A binder for this site on the HTH hxlR-type domain-containing protein from Mycobacterium faces a chemically mixed surface. Small hydrophobic patches lie among acidic, basic and amide side chains, spread over helices, strands and a loop. Covering the nonpolar atoms displaces water from their polar neighbours, which then need other partners.

Target sequence: MTLRGRGADDDASIAHDWCPMERALKEIGTNSALLLLREIFWGARRFDQLARGADITEQMAAIRLKQLVEAGILTKQPYQEPGQRTRYEYVLTSRGRELYPVIVGLIEFGLLLQGDSSRLDLVHGGGCGAKVVSVVQCAQGHVVPLDQTDVRIARKTPNP

Starting minibinder, 63 residues: MITEEEFDRRRDAFRERLYAQARARNADDDDSPDGELTRADLDRIEEILADYRQYYEDYLDEQ

Computed backbone of the complex, before any changes:
Amino acid sequence: MTLRGRGADDDASIAHDWCPMERALKEIGTNSALLLLREIFWGARRFDQLARGADITEQMAAIRLKQLVEAGILTKQPYQEPGQRTRYEYVLTSRGRELYPVIVGLIEFGLLLQGDSSRLDLVHGGGCGAKVVSVVQCAQGHVVPLDQTDVRIARKTPNP
Amino acid sequence: MITEEEFDRRRDAFRERLYAQARARNADDDDSPDGELTRADLDRIEEILADYRQYYEDYLDEQ
């Protein structure tokens, strides 16, 4: 991946306020946030399931789940059974669902690090049963390798 | 088994940590007034504490 293109005027200044990767890290860039997202993608919905599945304290879960709701990644939905207090479940928003490739990518990298001691597979359920893999494609559907990905930084649009 | 009194003690300690974290963030802000808690900070902290209490109530329901 190579930084290229006409108008790379800020080669010494990666403006942290506009970097999309840093913008994403503000919302999900902690271990506990990512582990909670893993649990959500695996089908956990209640607070206690999420805290236990992520192996974090309830206090940390309260902080991180609030952050994920504020980011618009999760929403709380009320849930009440007859004769019981109102409880809440956490569900992915449409924005939150866009994190699916990120979760798969993290799992794939973790599987690479574990090697043959790995006990987890992601498989195409209800389909061919093959291992799920992440692939980087351009908007035209071509598989794009790392050495064919260019980074271009556009000039900031002038205020009207 | 967590009693109401033990939960309240944990919640009060948690509130103090949330205050300290908010003050630290505000002190790092160029425009922040000496790291003091804002009304928005207080409202957000109480929402976090309410969610934390919901966990305790859910725990009681499952006993």

The structures and binding outcomes described here come from a structure prediction model, not from measurement.

Initially, the binder's first helix meets target Q59 and I63, while its second runs from target E70 and K66, past F47, to R85 and R87. Each trial is compared with the template, the best design up to that point. All mutations are in the binder.

## Trial 1: Q54D

Binder Q54, in the second helix, rests against target Y88. With aspartate here, the design ranks about the same, and the template stands. D54 only grazes target K76, R85 and Y88, probably too loosely for its charge to help.

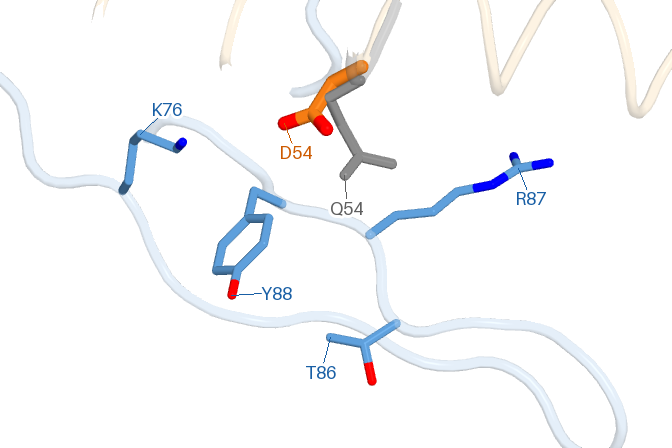
Q54D near target K76, R87 and Y88, with the old side chain gray, the new one orange and target residues blue. The close-ups each come from a single predicted structure, whose polar contacts are dashed; the discussion ignores those that don't recur across predictions.

## Trial 2: E47L, I48E and E57D

In the second helix, E47 forms a salt bridge with target K66, I48 lies against target A62 and K66, and E57 pairs with target R85. The triple mutant ranks far worse, and the model cannot place it reliably. Losing a charge pair or burying a carboxylate at 48 could be responsible, but the effects are inseparable.

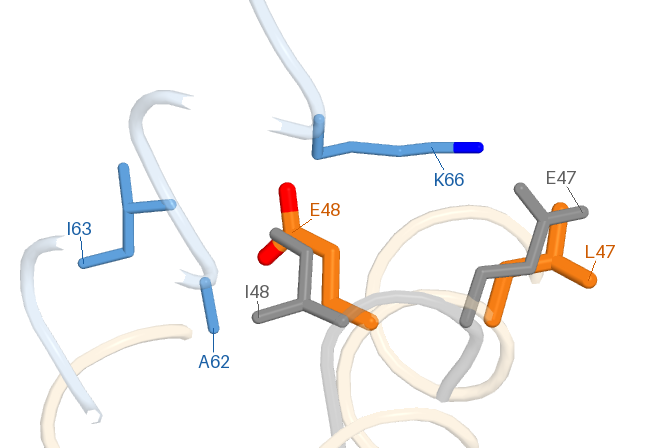
I48E and E47L overlaid on the template's pose, beside target A62, I63 and K66.

## Trial 3: Y55W

Y55, also in the second helix, contacts target F47 and E58 and donates a hydrogen bond to the latter. Tryptophan raises predicted affinity sharply, and this variant becomes the template. W55 touches target F47, D48 and E58, while binder E57 loses its packing against target R85. The broader indole surface appears to outweigh the lost hydrogen bond.

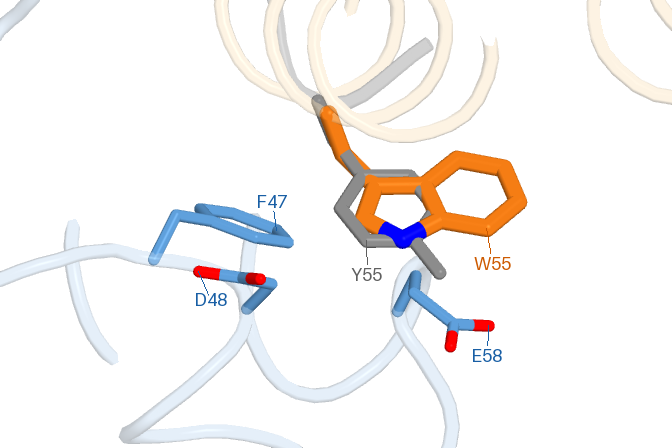
Y55W with target F47, D48 and E58.

## Trial 4: D51I

Isoleucine replaces D51, a second-helix residue paired with target K76. The design ranks lower and is set aside. I51 meets target I63 and K66 in a shifted pose, where binder R10 and Y52 bond to target E58, but binder R17 and L18 leave target Q59 and I63. The new contacts apparently do not repay those lost.

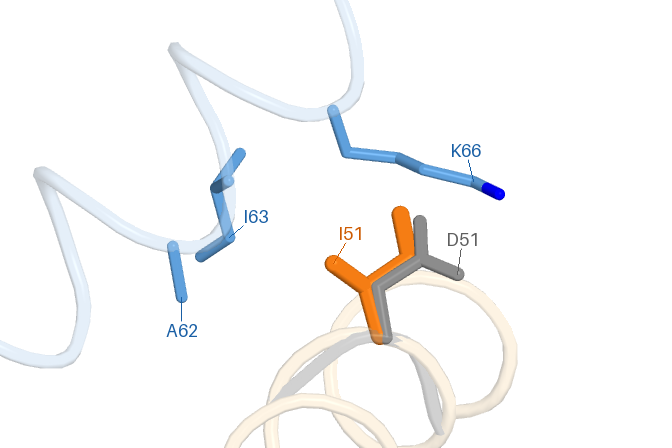
D51I near target A62, I63 and K66, with the old binder overlaid on the new pose.

## Trial 5: E47D

This mutation shortens the binder's acidic partner for target K66 by one methylene. By the model, the variant is less likely to bind. D47 retains both the packing and the salt bridge, so the contacts leave the decline unexplained.

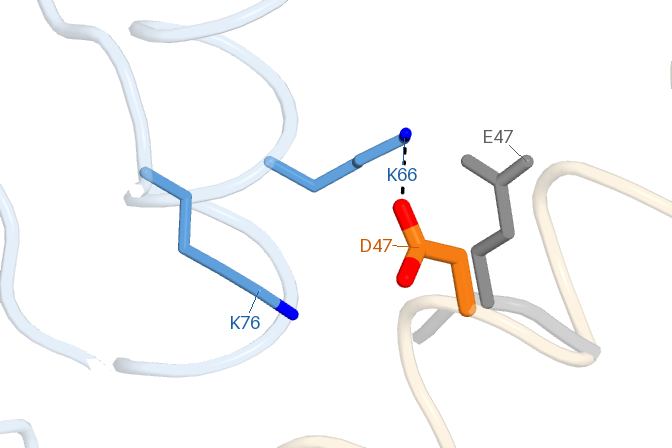
E47D with target K66 and K76.

## Trial 6: F14Y

F14, in the first helix, lies against target Q59 and I63. Adding a hydroxyl is expected to reduce affinity greatly. No dependable binding arrangement emerges, perhaps because the site has neither room nor a partner for the extra polar group.

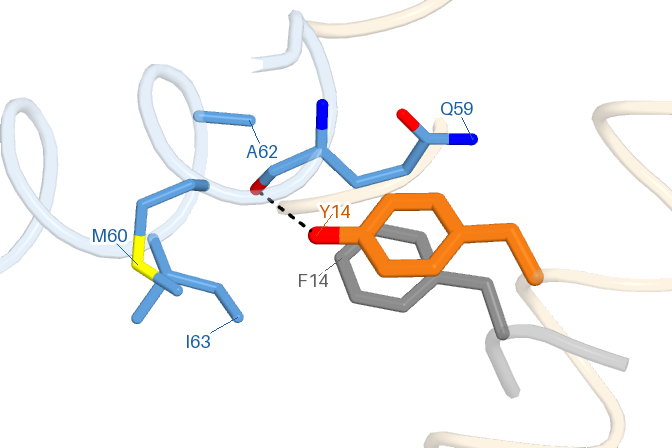
F14Y beside target Q59, M60, A62 and I63.

## Trial 7: W55F

Phenylalanine replaces the indole that covers target F47, D48 and E58. Predicted affinity falls steeply. F55 still reaches target F47 and E58, but no longer D48. It offers neither tryptophan's area nor tyrosine's hydrogen bond, suggesting that aromatic character alone is insufficient.

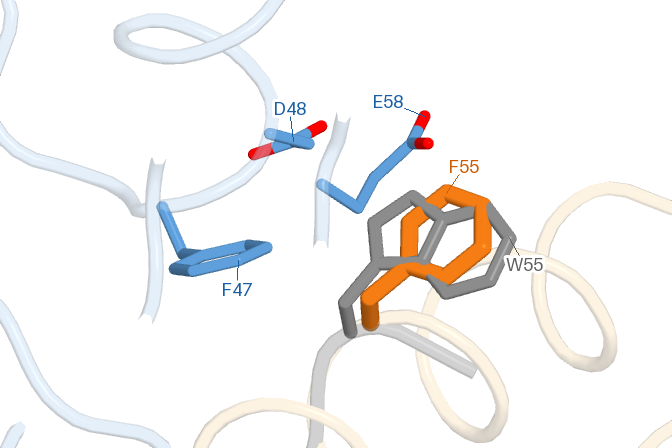
W55F with target F47, D48 and E58.

## Trial 8: R44K

R44, in the second helix, forms a salt bridge with target E70. The lysine variant ranks worse. K44 keeps that bridge and also touches target K66, so no lost contact explains the result. Arginine's planar guanidinium may simply engage the carboxylate better.

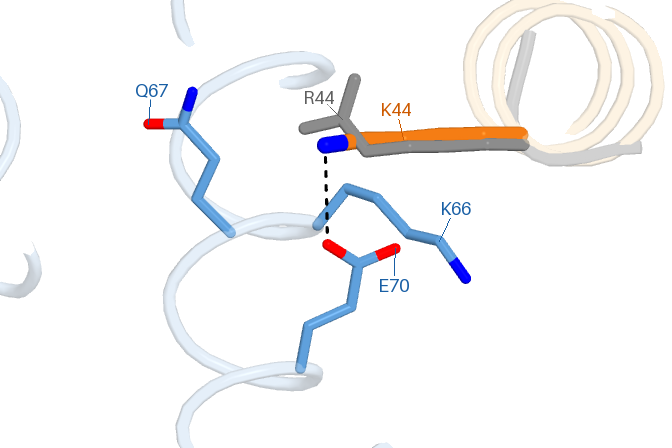
R44K with target K66, Q67 and E70.

## Trial 9: D58Y

Late in the second helix, D58 pairs with target R85 and R87. Tyrosine makes the design much less likely to bind, by the model, which finds no convincing complex. A bulky neutral ring presumably cannot replace a compact carboxylate beside these arginines.

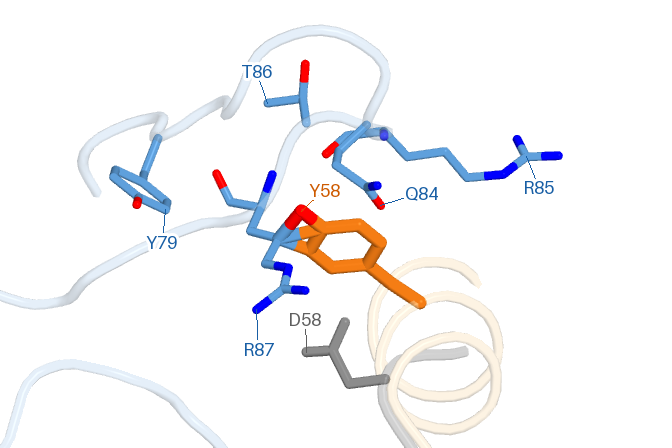
D58Y near target Y79, R85 and R87.

## Trial 10: F14L, Q21E and W55F

F14 contacts target Q59 and I63, Q21 in the first helix has no consistent partner, and W55 covers target F47, D48 and E58. Together the mutations rank far lower, leaving the binder's position uncertain. W55F was damaging alone and may suffice as an explanation, so little is learned about the others.

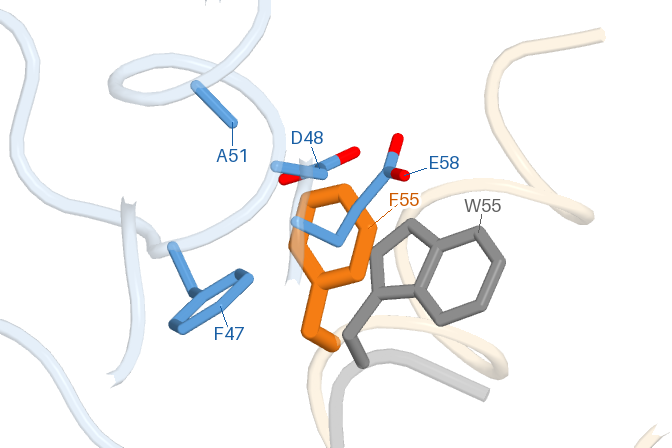
W55F overlaid on the template's pose, near target F47, D48 and E58.

## Trial 11: E47D, D51I and E62D

Binder E47 and D51 pair with target K66 and K76 respectively, while E62, ending the second helix, sits near the like-charged target D48. The combination is expected to enhance affinity and becomes the template.

D47 keeps its salt bridge, and I51 now settles against target F47, A62 and K66. D62 pairs with target R87, though it remains near D48. Binder I48 also reaches target I63, and binder Q54 hydrogen-bonds to target K76. E47D and D51I each ranked worse alone, so their value seems to depend on context. The R87 pairing may help seat I51, but E62D is never tested separately.

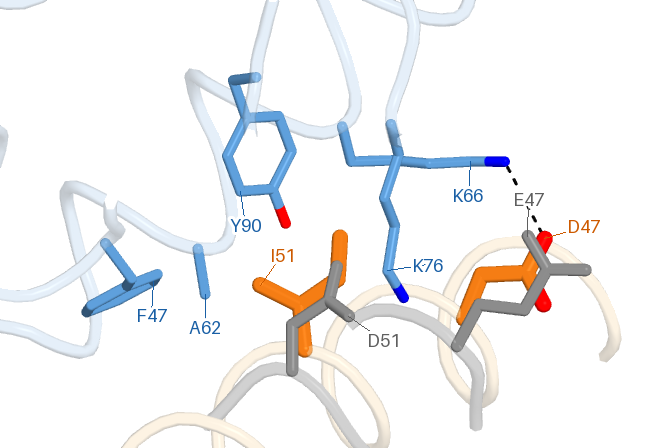
D51I and E47D with target F47, A62, K66 and K76.

## Trial 12: R17A

Alanine removes the first-helix side chain that hydrogen-bonds to target Q59. Predicted affinity drops heavily, and the model settles on no trustworthy pose. That bond probably helps hold the first helix against the target.

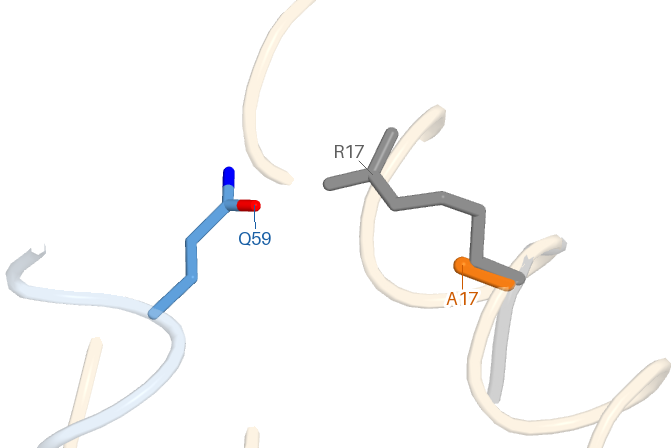
R17A overlaid on the template's pose, beside target Q59.

## Trial 13: R10K, Q54N and W55A

R10, in the first helix, brushes target Q59. Q54 bonds to target K76 and touches Y88, and W55 lies against target F47 and E58. This variant ranks much worse. In a displaced pose, K10 and A55 lack stable partners, N54 just reaches target K66, and salt bridges to target E70 and R85 disappear. Removing the indole is a plausible cause, though not an isolated one.

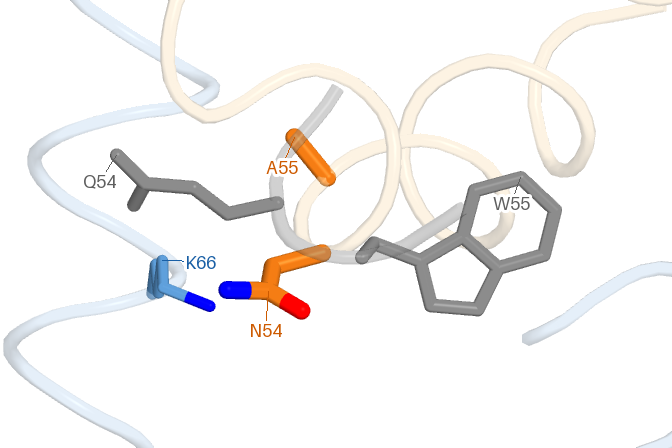
W55A and Q54N near target K66, with the old binder overlaid on the new pose.

## Trial 14: S32T

S32 lies in a binder loop and makes no lasting target contact. Threonine leaves predicted affinity essentially unchanged, and the template stays. T32 also remains clear of the target, which probably explains why the added methyl matters little.

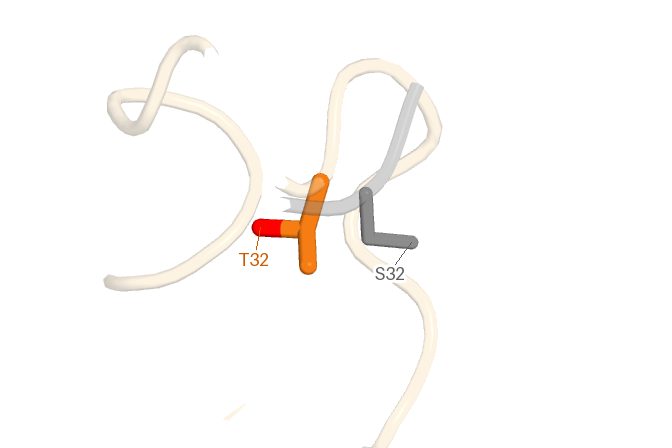
S32T, with no target residue close enough to draw.

## Trial 15: R44Q, D58T and D62E

All three original residues form salt bridges: R44 with target E70, D58 with target R85 and R87, and D62 with target R87. The mutant ranks far lower. The binder moves, Q44 disengages, T58 bonds to target K76, and E62 bonds to the backbone of target Y88. Binder R17 and L18 lose their contacts too. Losing charge pairs at both ends of the second helix may let it slide.

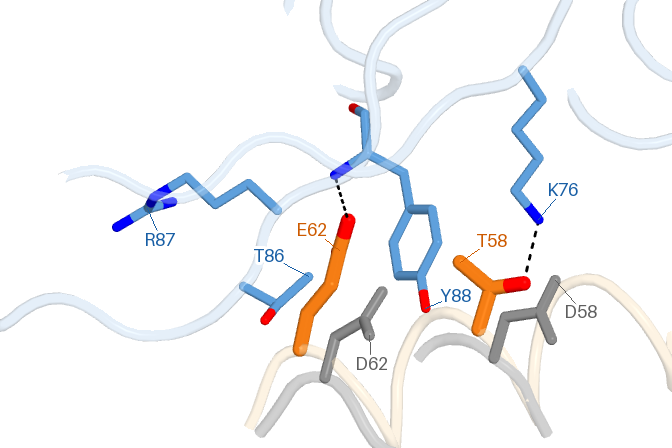
D62E and D58T near target K76, R87 and Y88, with the old binder overlaid on the new pose.

## Trial 16: D62N

D62 pairs with target R87 but lies close to the acidic target D48. Its neutral amide counterpart is expected to reduce affinity substantially. N62 hydrogen-bonds to D48, but the R87 bridge is gone, as are the links from binder Q54 to target K76 and binder D58 to target R85. The charge seems to support a network worth more than the local repulsion costs.

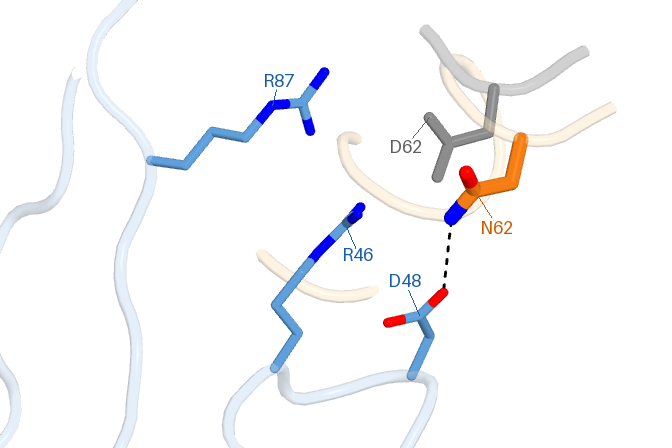
D62N with target R46, D48 and R87.

## Trial 17: F14P, W55L and D62N

These mutations replace the ring against target Q59 and I63, the indole against target F47 and E58, and an acid paired with target R87. The result ranks far worse, with no credible placement. D62N was already harmful alone, while proline may distort the first helix and leucine offers less surface than tryptophan.

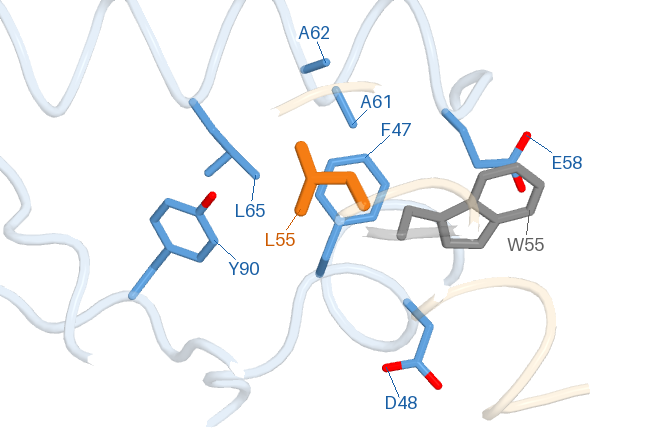
W55L overlaid on the template's pose, near target F47, E58 and A62.

## Trial 18: A50G

A50 sits within the second helix, without a persistent target contact. With glycine, predicted affinity falls markedly. G50 has no partner either, yet the pose changes: binder R10 pairs with target E58, while binder R17 and L18 release target Q59 and I63. Glycine's flexibility may weaken the helix that presents most of the interface.

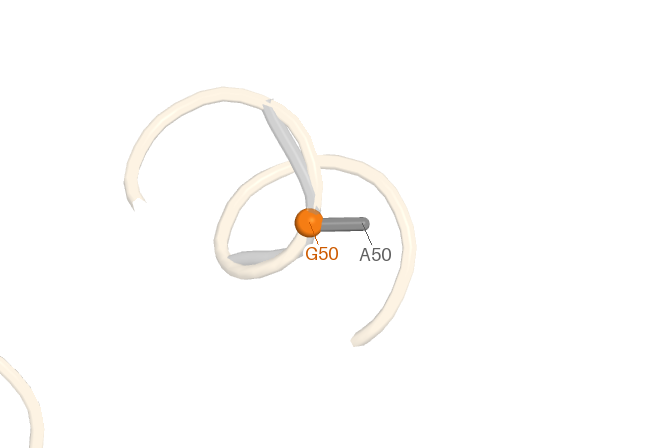
A50G, with the old binder overlaid on the new pose and no target residue close enough to draw.

## Trial 19: R44K, E57R and D62F

R44 engages target K66 and E70, E57 pairs with target R85, and D62 with target R87. By the model, this variant is far less likely to bind, and its pose is unresolved. R44K ranked worse in an earlier template. The other mutations remove acids and add a positive charge near the target's arginines, which probably compounds the loss.

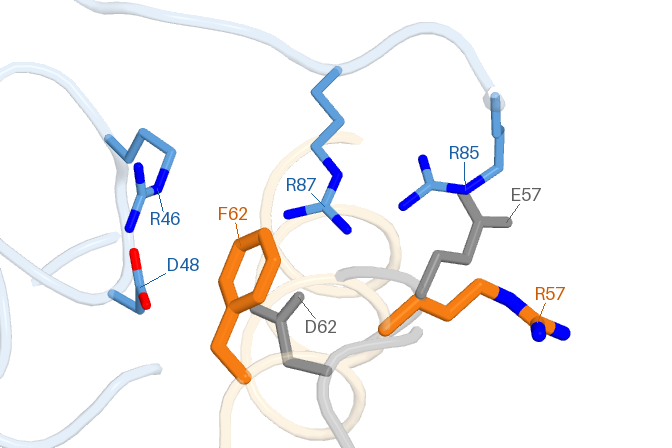
D62F and E57R overlaid on the template's pose, near target D48, R85 and R87.

## What the target asks of a binder

The best design comes from trial 11 and carries E47D, D51I, Y55W and E62D. It ranks far better than the start, and its interface is predicted with confidence.

Final sequence: MITEEEFDRRRDAFRERLYAQARARNADDDDSPDGELTRADLDRIEDILAIYRQWYEDYLDDQ

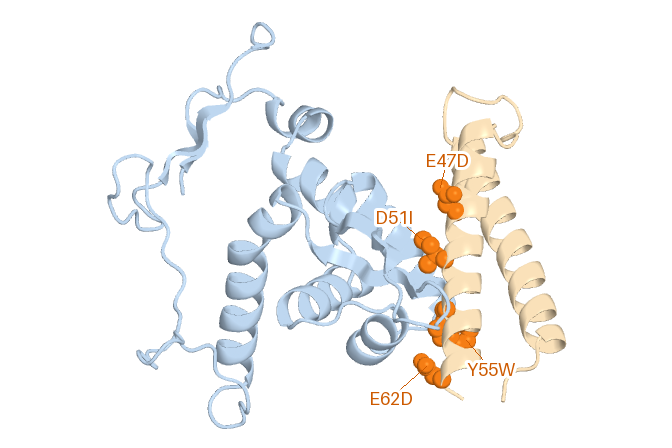
The final complex, with the target pale blue, the binder pale orange and side chains that differ from the start as orange spheres.

The predictions favor a hydrophobic centre with complementary charges on either side. Tryptophan is the best residue tried at binder position 55, against target F47 and E58. Beside it, I48 and I51 cover target A62 and the aliphatic stem of K66, although I51 is favored only alongside D47 and D62. Binder F14 and L18 lie against target I63, while R17 and Y52 hydrogen-bond to target Q59.

At one end of the second helix, the model prefers arginine at 44 for target E70, with an acid at 47 facing target K66. At the other, binder E57, D58, D61 and D62 meet target R85 and R87, with single mutations supporting the acids at 58 and 62.

The changes to avoid, on these predictions, are shrinking the ring at 55, adding a hydroxyl at 14, truncating R17, neutralizing 58 or 62, and placing glycine within the second helix.